The target was an acyl-CoA thioesterase from *Peribacillus frigoritolerans*, and the binder covered a face of it built from a helix, a neighboring strand and nearby loops. The helix offered Asn21, Thr22, Phe25, Ile26, Glu29 and Arg32, a mostly greasy stretch with charge at one end. The strand ran from Phe49 to Phe59, with Val52, Ala53 and Val55 as apolar spots and Arg56 and Asp58 as charged ones. Loop residues Asp14, His18 and Asn20 lay at the edge.

Target sequence: MSETIVKVRFCETDLLGHINNTSYFIYLEEARGNFLDLFDFKRNLDKQFFIVASVRCDFIHQGYFKQVFTIKTYISRIGTKSIELKHEIICSETREVIAQGSDVLVYFNSDEQNSIPIPNALKELFSKHMVS

The starting binder was a 68-residue minibinder. Its last strand, Phe60 to Phe67, paired backbone to backbone with the target strand, its helix lay over the target helix, and its N-terminal loop ran beside target Val52. Structures and binding effects alike are computed inferences here, not observations.

Starting design: GERYPPGDSFTIEVRIYDPDDPDGDPIDRRRRTYPGATYHSFRDILRKAQRLARDPHPIFASITIRFD

The two are predicted to dock like this:
Amino acid sequence: MSETIVKVRFCETDLLGHINNTSYFIYLEEARGNFLDLFDFKRNLDKQFFIVASVRCDFIHQGYFKQVFTIKTYISRIGTKSIELKHEIICSETREVIAQGSDVLVYFNSDEQNSIPIPNALKELFSKHMVS
Amino acid sequence: GERYPPGDSFTIEVRIYDPDDPDGDPIDRRRRTYPGATYHSFRDILRKAQRLARDPHPIFASITIRFD
Repeated sequence: MSETIVKVRFCETDLLGHINNTSYFIYLEEARGNFLDLFDFKRNLDKQFFIVASVRCDFIHQGYFKQVFTIKTYISRIGTKSIELKHEIICSETREVIAQGSDVLVYFNSDEQNSIPIPNALKELFSKHMVS
Repeated sequence: GERYPPGDSFTIEVRIYDPDDPDGDPIDRRRRTYPGATYHSFRDILRKAQRLARDPHPIFASITIRFD
């Protein structure tokens, strides 16, 4: 599990301070990147890397300008060629869940132009980080 | 940045839920598939999602973006 801290800026909201739905996807992009940075991913960036096959956000409570979010990111599933990430976007002060994210990432070989199995060493590392 | 599949299209789906039954089936669904050549960045995709959602700050709703 990783945590990403976001302080909501006015430019991420409407004039009344309500967070635009698209801003949540930018928060999830940051959280996804921070999570993957834990796993030596950058050694494979030019040949083998994860690609984002889908992203989803469920909007539960309204978010506001000046709030601080703690975004918890964890692996919910390890497949042969893919992983699923889950995100909880939590107001740090109130501890309410504001939104939830779900991503599917696929391991890709750029030379072959296809998905490939995730290396076993990396799957083992993912599994160890799933146990909290 | 992030990398996305080199596919021909992507699909955006917006689901609206009943606030009195948010775990139930959506009361509205909007889905649109776009040619992959219609975007230059993730932010371009998000602008399309915003237009499909119509409500800029929905609750009891979901947005899904899938690359085909």

The first mutant carried Y17F, a change on the binder's first strand. With Y17F, the binder likely ranked alongside the working design. Tyr17 had hydrogen-bonded to target Arg56; Phe17, lacking the hydroxyl, held no lasting contact with the target. That polar link was probably worth little by itself. The working design stayed as it was.

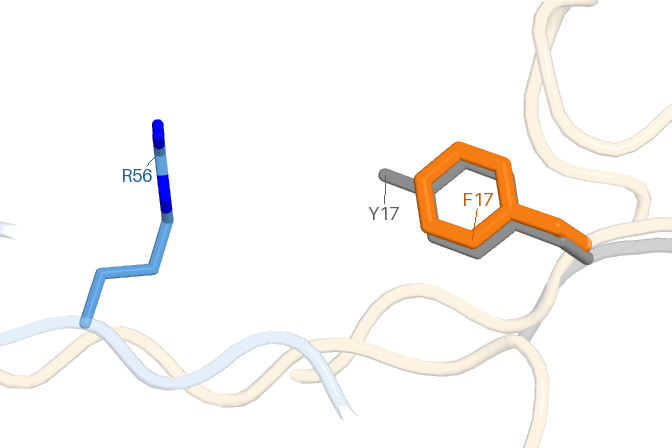
Y17F beside target Arg56, with the old side chain in gray, the new one in orange and the target in blue. Only one of the repeated predictions is pictured each time, with dashes for its possible hydrogen bonds; the description keeps to bonds found in a majority of the models.

The next change, I65T, fell in the middle of the binder's last strand. With I65T applied, binding to the target was presumably reduced, and by a large margin. Ile65 had lain against target Val55 while its backbone paired with the same residue. For Thr65 the model gave no reliable placement, so its contacts cannot be read. A smaller, more polar side chain probably suited this apolar spot poorly. The change was dropped.

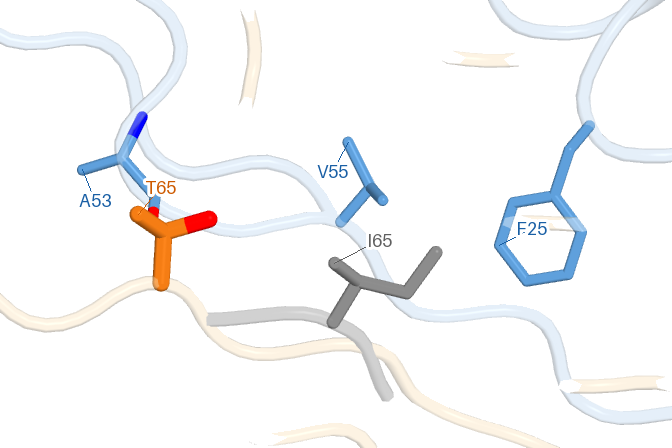
I65T laid onto the earlier design's pose, with target Phe25, Ala53 and Val55.

I65E put a negative charge at the same position of the working design. What it did to binding was, by prediction, to weaken it severely. The contacts of Ile65 with target Val55 were again the ones at stake, and again the model could not place the mutant dependably. A charged side chain facing apolar neighbors would be expected to pay a high cost. Ile65 was kept.

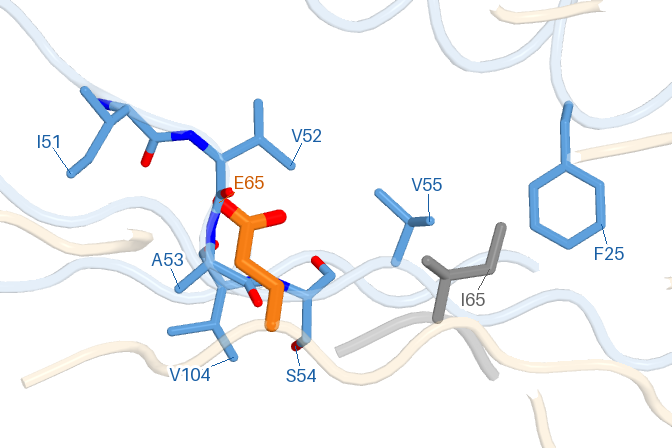
I65E laid onto the earlier design's pose, with target Phe25, Ile51, Val52, Ala53, Ser54, Val55 and Val104.

P5R changed the N-terminal loop. Benchmarked against the working design, the P5R mutant was predicted to rank higher for binding. Pro5 had touched target Ile51 and Val52. Arg5 rested on Ile51 and Ala53 and added a backbone-to-backbone hydrogen bond with Val52. Proline has no backbone N–H, so relief from that limit may have helped. The gain came despite the loss of a hydrogen bond from the binder's Arg3 to the backbone of target Leu45 and of helix contacts by Arg43 and Gln50. P5R was carried forward.

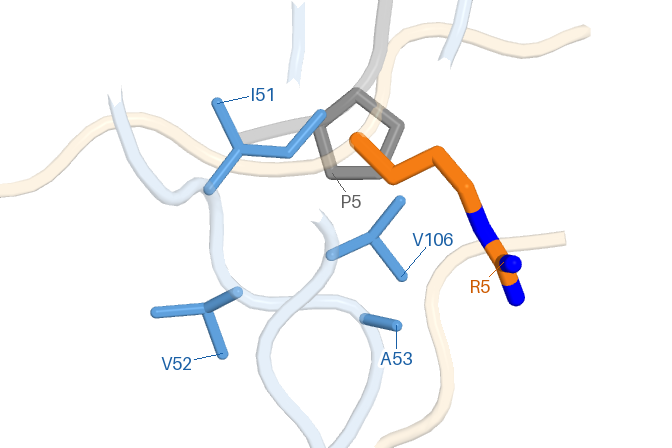
P5R with target Ile51, Val52, Ala53 and Val106.

F42L, on the binder's helix, was made in the design carrying P5R. With F42L, the binder likely ranked alongside the working design. Phe42 had pressed against target Phe25 and Ile26; Leu42 only grazed Ile26 and Glu29, and the binder's Ile65 lost its side-chain contact with Val55. Leucine is still apolar, which may be enough here, although the thinner contacts alone would not have suggested a tie. Phe42 was retained.

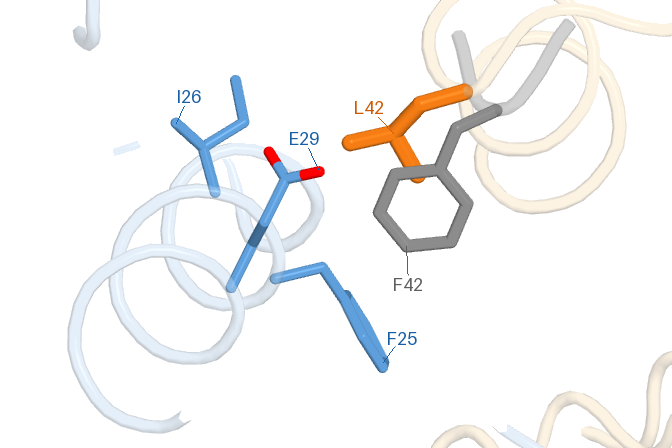
F42L with target Phe25, Ile26 and Glu29.

P58K changed the loop just before the binder's last strand. With P58K applied, binding to the target was presumably enhanced. Pro58 had leaned on target Asn21, whereas Lys58 formed a hydrogen bond to Asn21 through its own backbone. As at position 5, replacing proline restored a backbone N–H, a plausible reason for the gain. No target contact was seen for the lysine side chain, so its charge earns no credit. Hydrogen bonds from the binder's Asp55 to Asn21 and His57 to Asp14 were lost. P58K joined P5R in the working design.

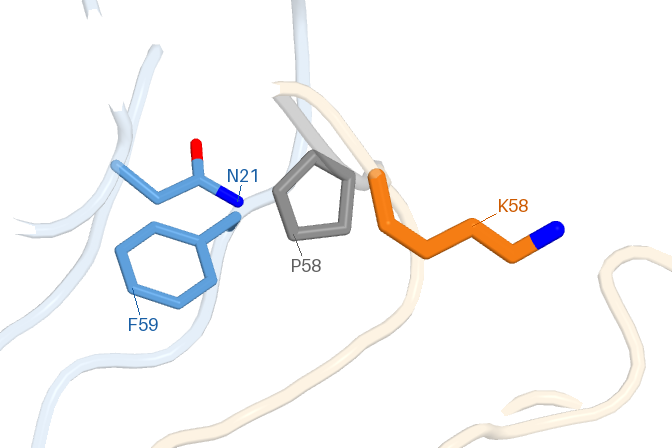
P58K with target Asn21 and Phe59.

Y4A trimmed a side chain in the N-terminal loop. What it did to binding was, by prediction, to weaken it. Tyr4 had covered target Val52, and Ala4 kept no lasting contact. The binder's Glu2 also came away from target Glu29 and lost its packing against Arg32. New contacts by His57 with Asp14 and by Ile59 with Phe59 did not make up the difference. The loss of a large aromatic surface is the likely cause. Tyr4 stayed.

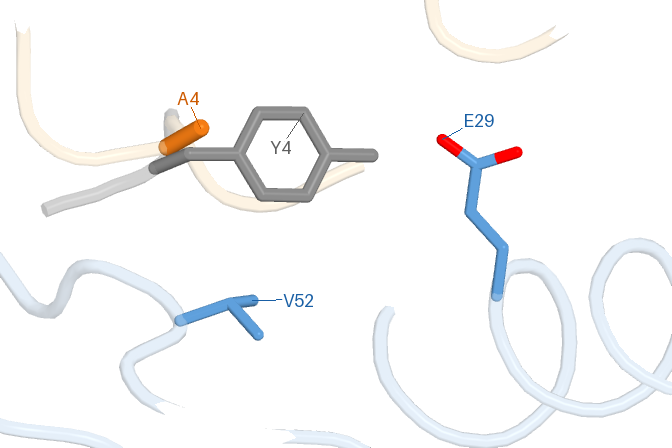
Y4A with target Glu29 and Val52.

I65A returned to the last strand, this time with a small apolar residue. Benchmarked against the working design, the I65A mutant was predicted to rank far lower for binding. Ile65 now lay against both Phe25 and Val55 of the target; Ala65 kept the backbone pairing with Val55 but lost both side-chain contacts. Backbone pairing was apparently not enough without the bulk of isoleucine. The change was set aside.

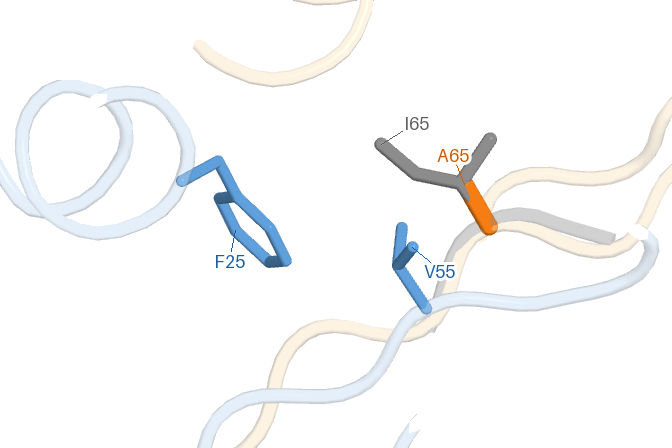
I65A with target Phe25 and Val55.

Q50T shortened a polar side chain on the binder's helix. With Q50T, the binder likely ranked alongside the working design. Gln50 had only brushed target Thr22, and Thr50 did the same. One light polar contact replaced another, so little change would be expected. Gln50 remained.

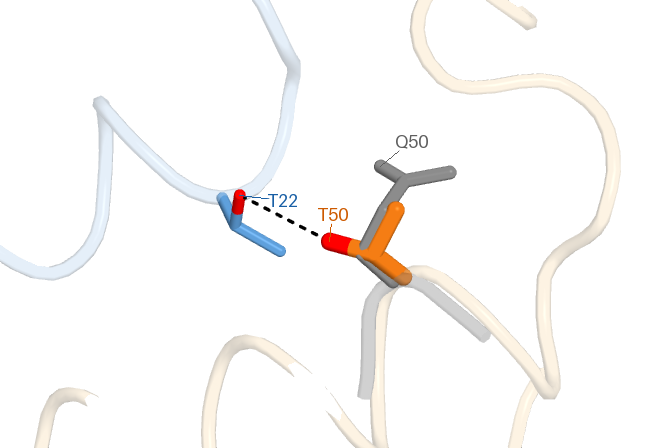
Q50T with target Thr22.

E2S removed a charge near the binder's N-terminus. With E2S applied, binding to the target was presumably maintained. Glu2 had formed a salt bridge with target Arg32 while sitting close to Glu29, a like charge. Ser2 gave up both, but hydrogen-bonded to Arg32 and, through its backbone, to Glu29. Losing an attraction and a repulsion together may have roughly balanced out. The working design was unchanged.

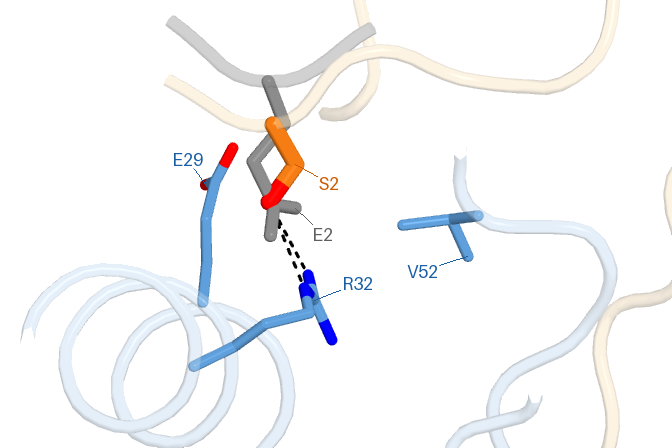
E2S with target Glu29, Arg32 and Val52.

S62I placed a larger apolar residue on the binder's last strand. What it did to binding was, by prediction, to weaken it. Ser62 had rested against target Asp58; Ile62 touched both Asp58 and Arg56, and the binder's Tyr17 lost its hydrogen bond to Arg56. Y17F had lost that bond without a predicted cost, so it is unlikely to be the whole reason. Bulk beside two charged residues may have been unfavorable. Ser62 was kept.

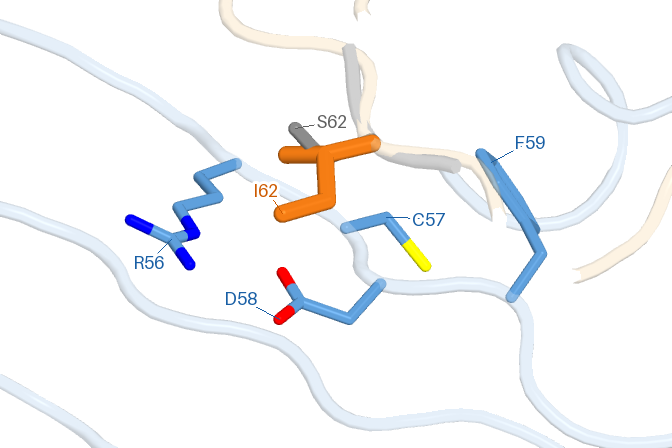
S62I with target Arg56, Cys57, Asp58 and Phe59.

H57N swapped one polar residue for another in the loop before the last strand. Benchmarked against the working design, the H57N mutant was predicted to rank equally for binding. His57 had lain against target Asp14 and His18 and hydrogen-bonded to Asn20. Asn57 kept contact with His18 and hydrogen-bonded to Asp14 and, through its backbone, to Gln62. Similar polar character probably let one set of contacts stand in for the other. His57 stayed in place.

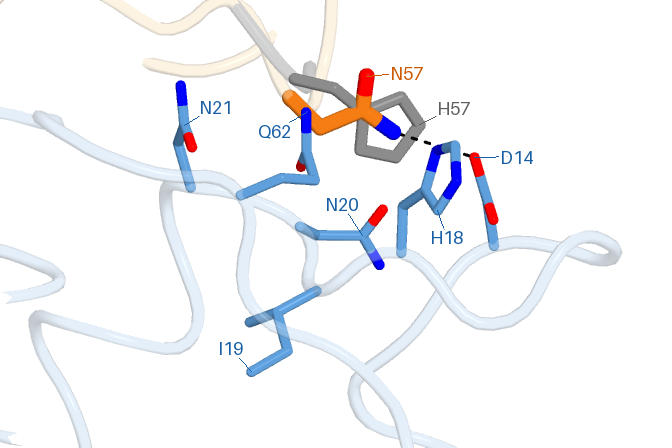
H57N with target Asp14, His18, Ile19, Asn20, Asn21 and Gln62.

I65Y tried a large aromatic residue at position 65. With I65Y, the binder likely ranked far below the working design. Ile65 had filled the space against target Phe25 and Val55, and the model found no dependable placement for the tyrosine mutant. Tyrosine is bigger than isoleucine and carries a polar hydroxyl, either of which could have made it a poor substitute. Ile65 was retained.

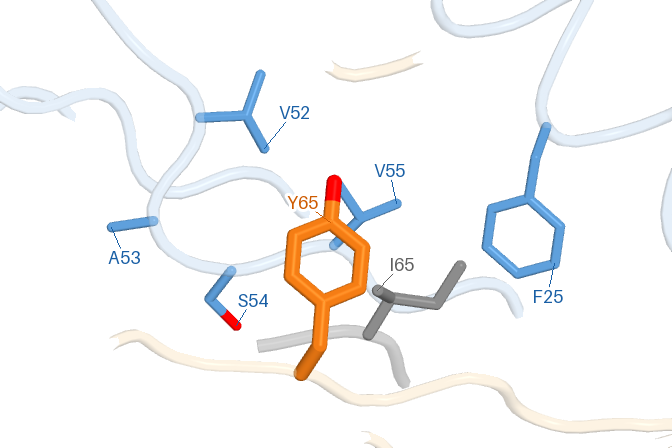
I65Y with target Phe25, Val52, Ala53, Ser54 and Val55.

I63Q put a polar side chain two residues earlier on the same strand. With I63Q applied, binding to the target was presumably much reduced. Yet Gln63 touched the same target residues as Ile63 had, Phe25 and Phe59, and kept the backbone pairing with Cys57. The contacts therefore do not explain the drop. A likely reason is the cost of burying a polar amide against two aromatic rings. The change was not adopted.

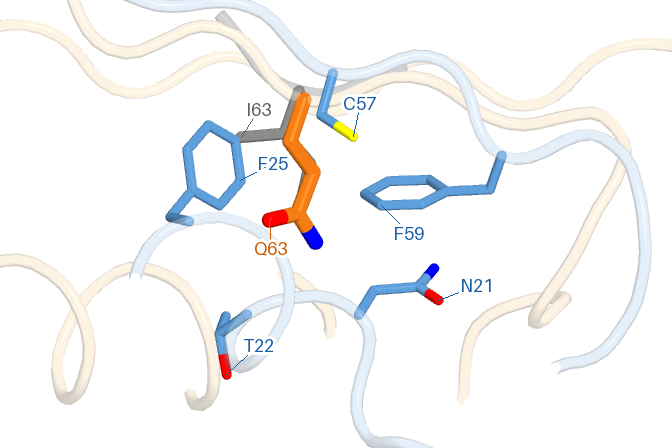
I63Q with target Asn21, Thr22, Phe25, Cys57 and Phe59.

S62Y tested an aromatic residue in place of Ser62. What it did to binding was, by prediction, to weaken it. Like Ile62, Tyr62 reached Arg56 as well as Asp58 on the target. The binder's Tyr17 again lost its hydrogen bond to Arg56, and His57 lost the one to Asn20. A hydroxyl did not rescue the larger side chain, which fits the idea that size is the problem here. Ser62 remained.

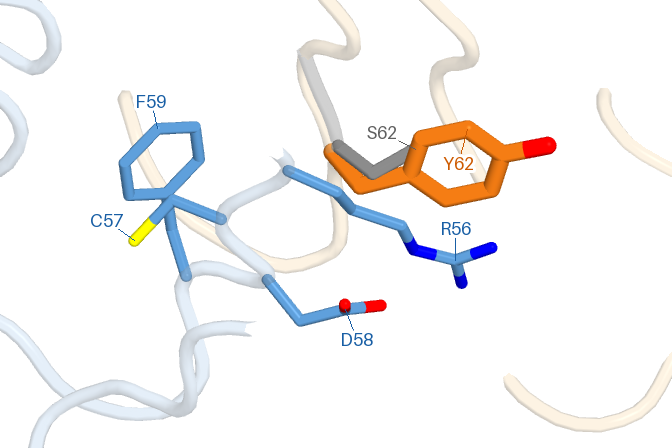
S62Y with target Arg56, Cys57, Asp58 and Phe59.

A61M lengthened an apolar side chain near the start of the last strand. Benchmarked against the working design, the A61M mutant was predicted to rank equally for binding. Ala61 had met target Phe59 only through backbone pairing. Met61 kept that pairing and added side-chain contact with Phe59, as did the binder's Ile59. The extra apolar contact brought no predicted benefit, and the contacts do not show why. Ala61 was kept.

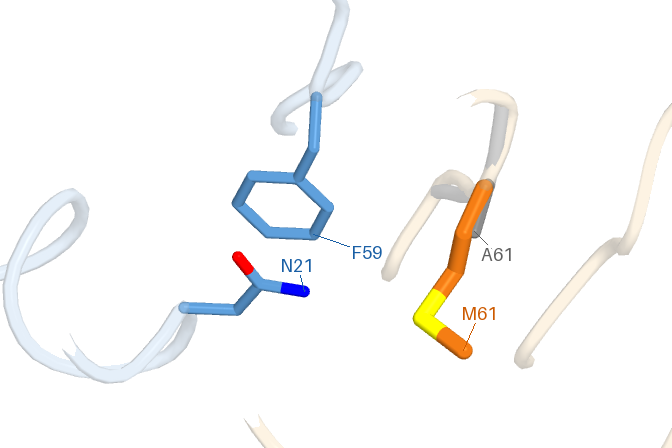
A61M with target Asn21 and Phe59.

A49F introduced a large aromatic residue on the binder's helix. With A49F, the binder likely ranked far below the working design. Ala49 had scarcely touched target Thr22, whereas Phe49 pressed on Asn21, Thr22 and Phe25. Elsewhere, the binder's Pro56 lost its backbone pairing with Asn21 and His57 its contact with Asp14. The added bulk probably disturbed the neighboring loop more than its new contacts repaid. Ala49 stayed.

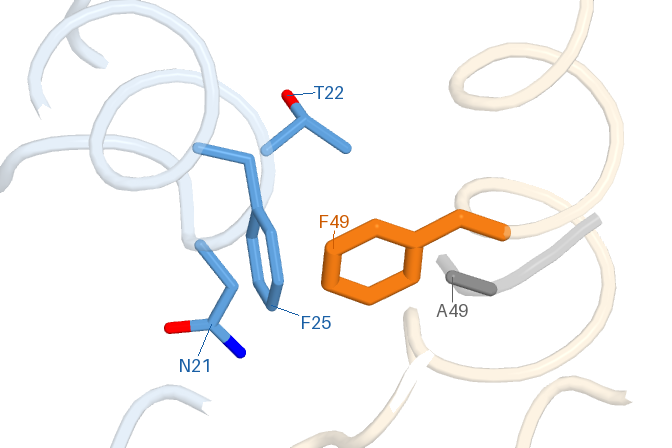
A49F with target Asn21, Thr22 and Phe25.

L46Y changed the center of the helix contact. With L46Y applied, binding to the target was presumably reduced. Leu46 had packed against target Thr22, Phe25 and Ile26. Tyr46 held all three and gained a hydrogen bond to Glu29, to which the binder's Arg43 also formed a salt bridge. In exchange, Tyr4 lost Val52 and Phe42 lost Phe25. The larger, more polar residue probably cost more apolar contact elsewhere than it earned. Leu46 was kept.

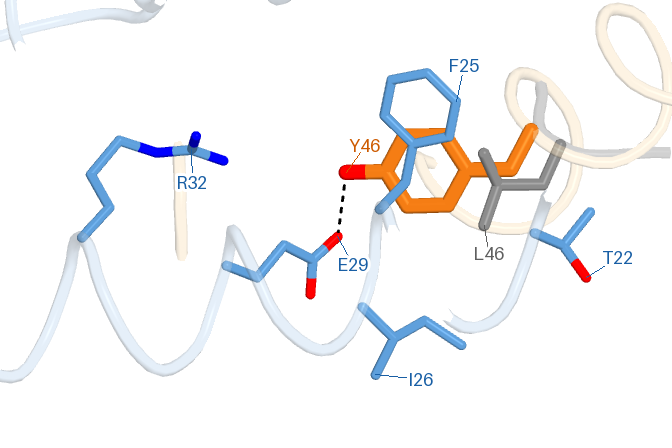
L46Y with target Thr22, Phe25, Ile26, Glu29 and Arg32.

The best design overall was therefore the starting binder with P5R and P58K, predicted to bind far better than the start.

Final design: GERYRPGDSFTIEVRIYDPDDPDGDPIDRRRRTYPGATYHSFRDILRKAQRLARDPHKIFASITIRFD

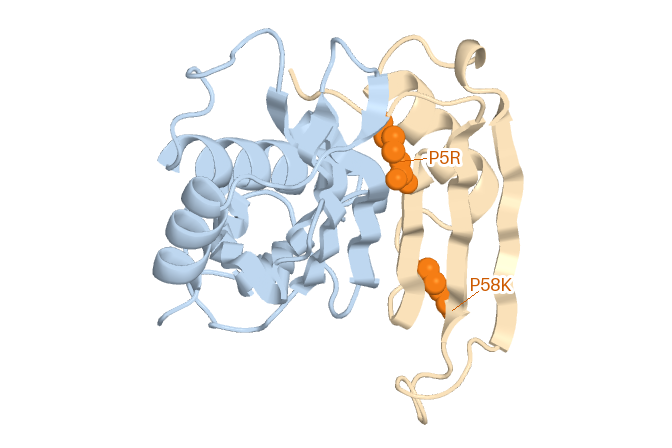
The whole final complex, with the target in pale blue, the binder in pale orange and the side chains changed by P5R and P58K as orange spheres.

The predictions favor a binder that pairs its last strand with the target strand and points apolar side chains at Phe25, Val55 and Phe59. Position 65 called most clearly for isoleucine: threonine, glutamate, alanine and tyrosine were all predicted to be far worse. Position 63 also favored an apolar side chain over glutamine. Leu46 suited the helix better than tyrosine, and Tyr4 covered Val52 better than alanine. In the loops, replacing proline at positions 5 and 58 was favored, with new backbone hydrogen bonds to Val52 and Asn21 as the likely benefit; only arginine and lysine were tried, so other residues might serve as well.

Some positions were forgiving. Single changes at 2, 17, 42, 50, 57 and 61 were predicted to make little difference, though they were not tested together. The predictions advise against bulk at position 62, beside Arg56 and Asp58, and at position 49, near Asn21. They also caution against counting contacts as gains in themselves, since several mutants touched more of the target at the changed position and were still predicted to bind less well.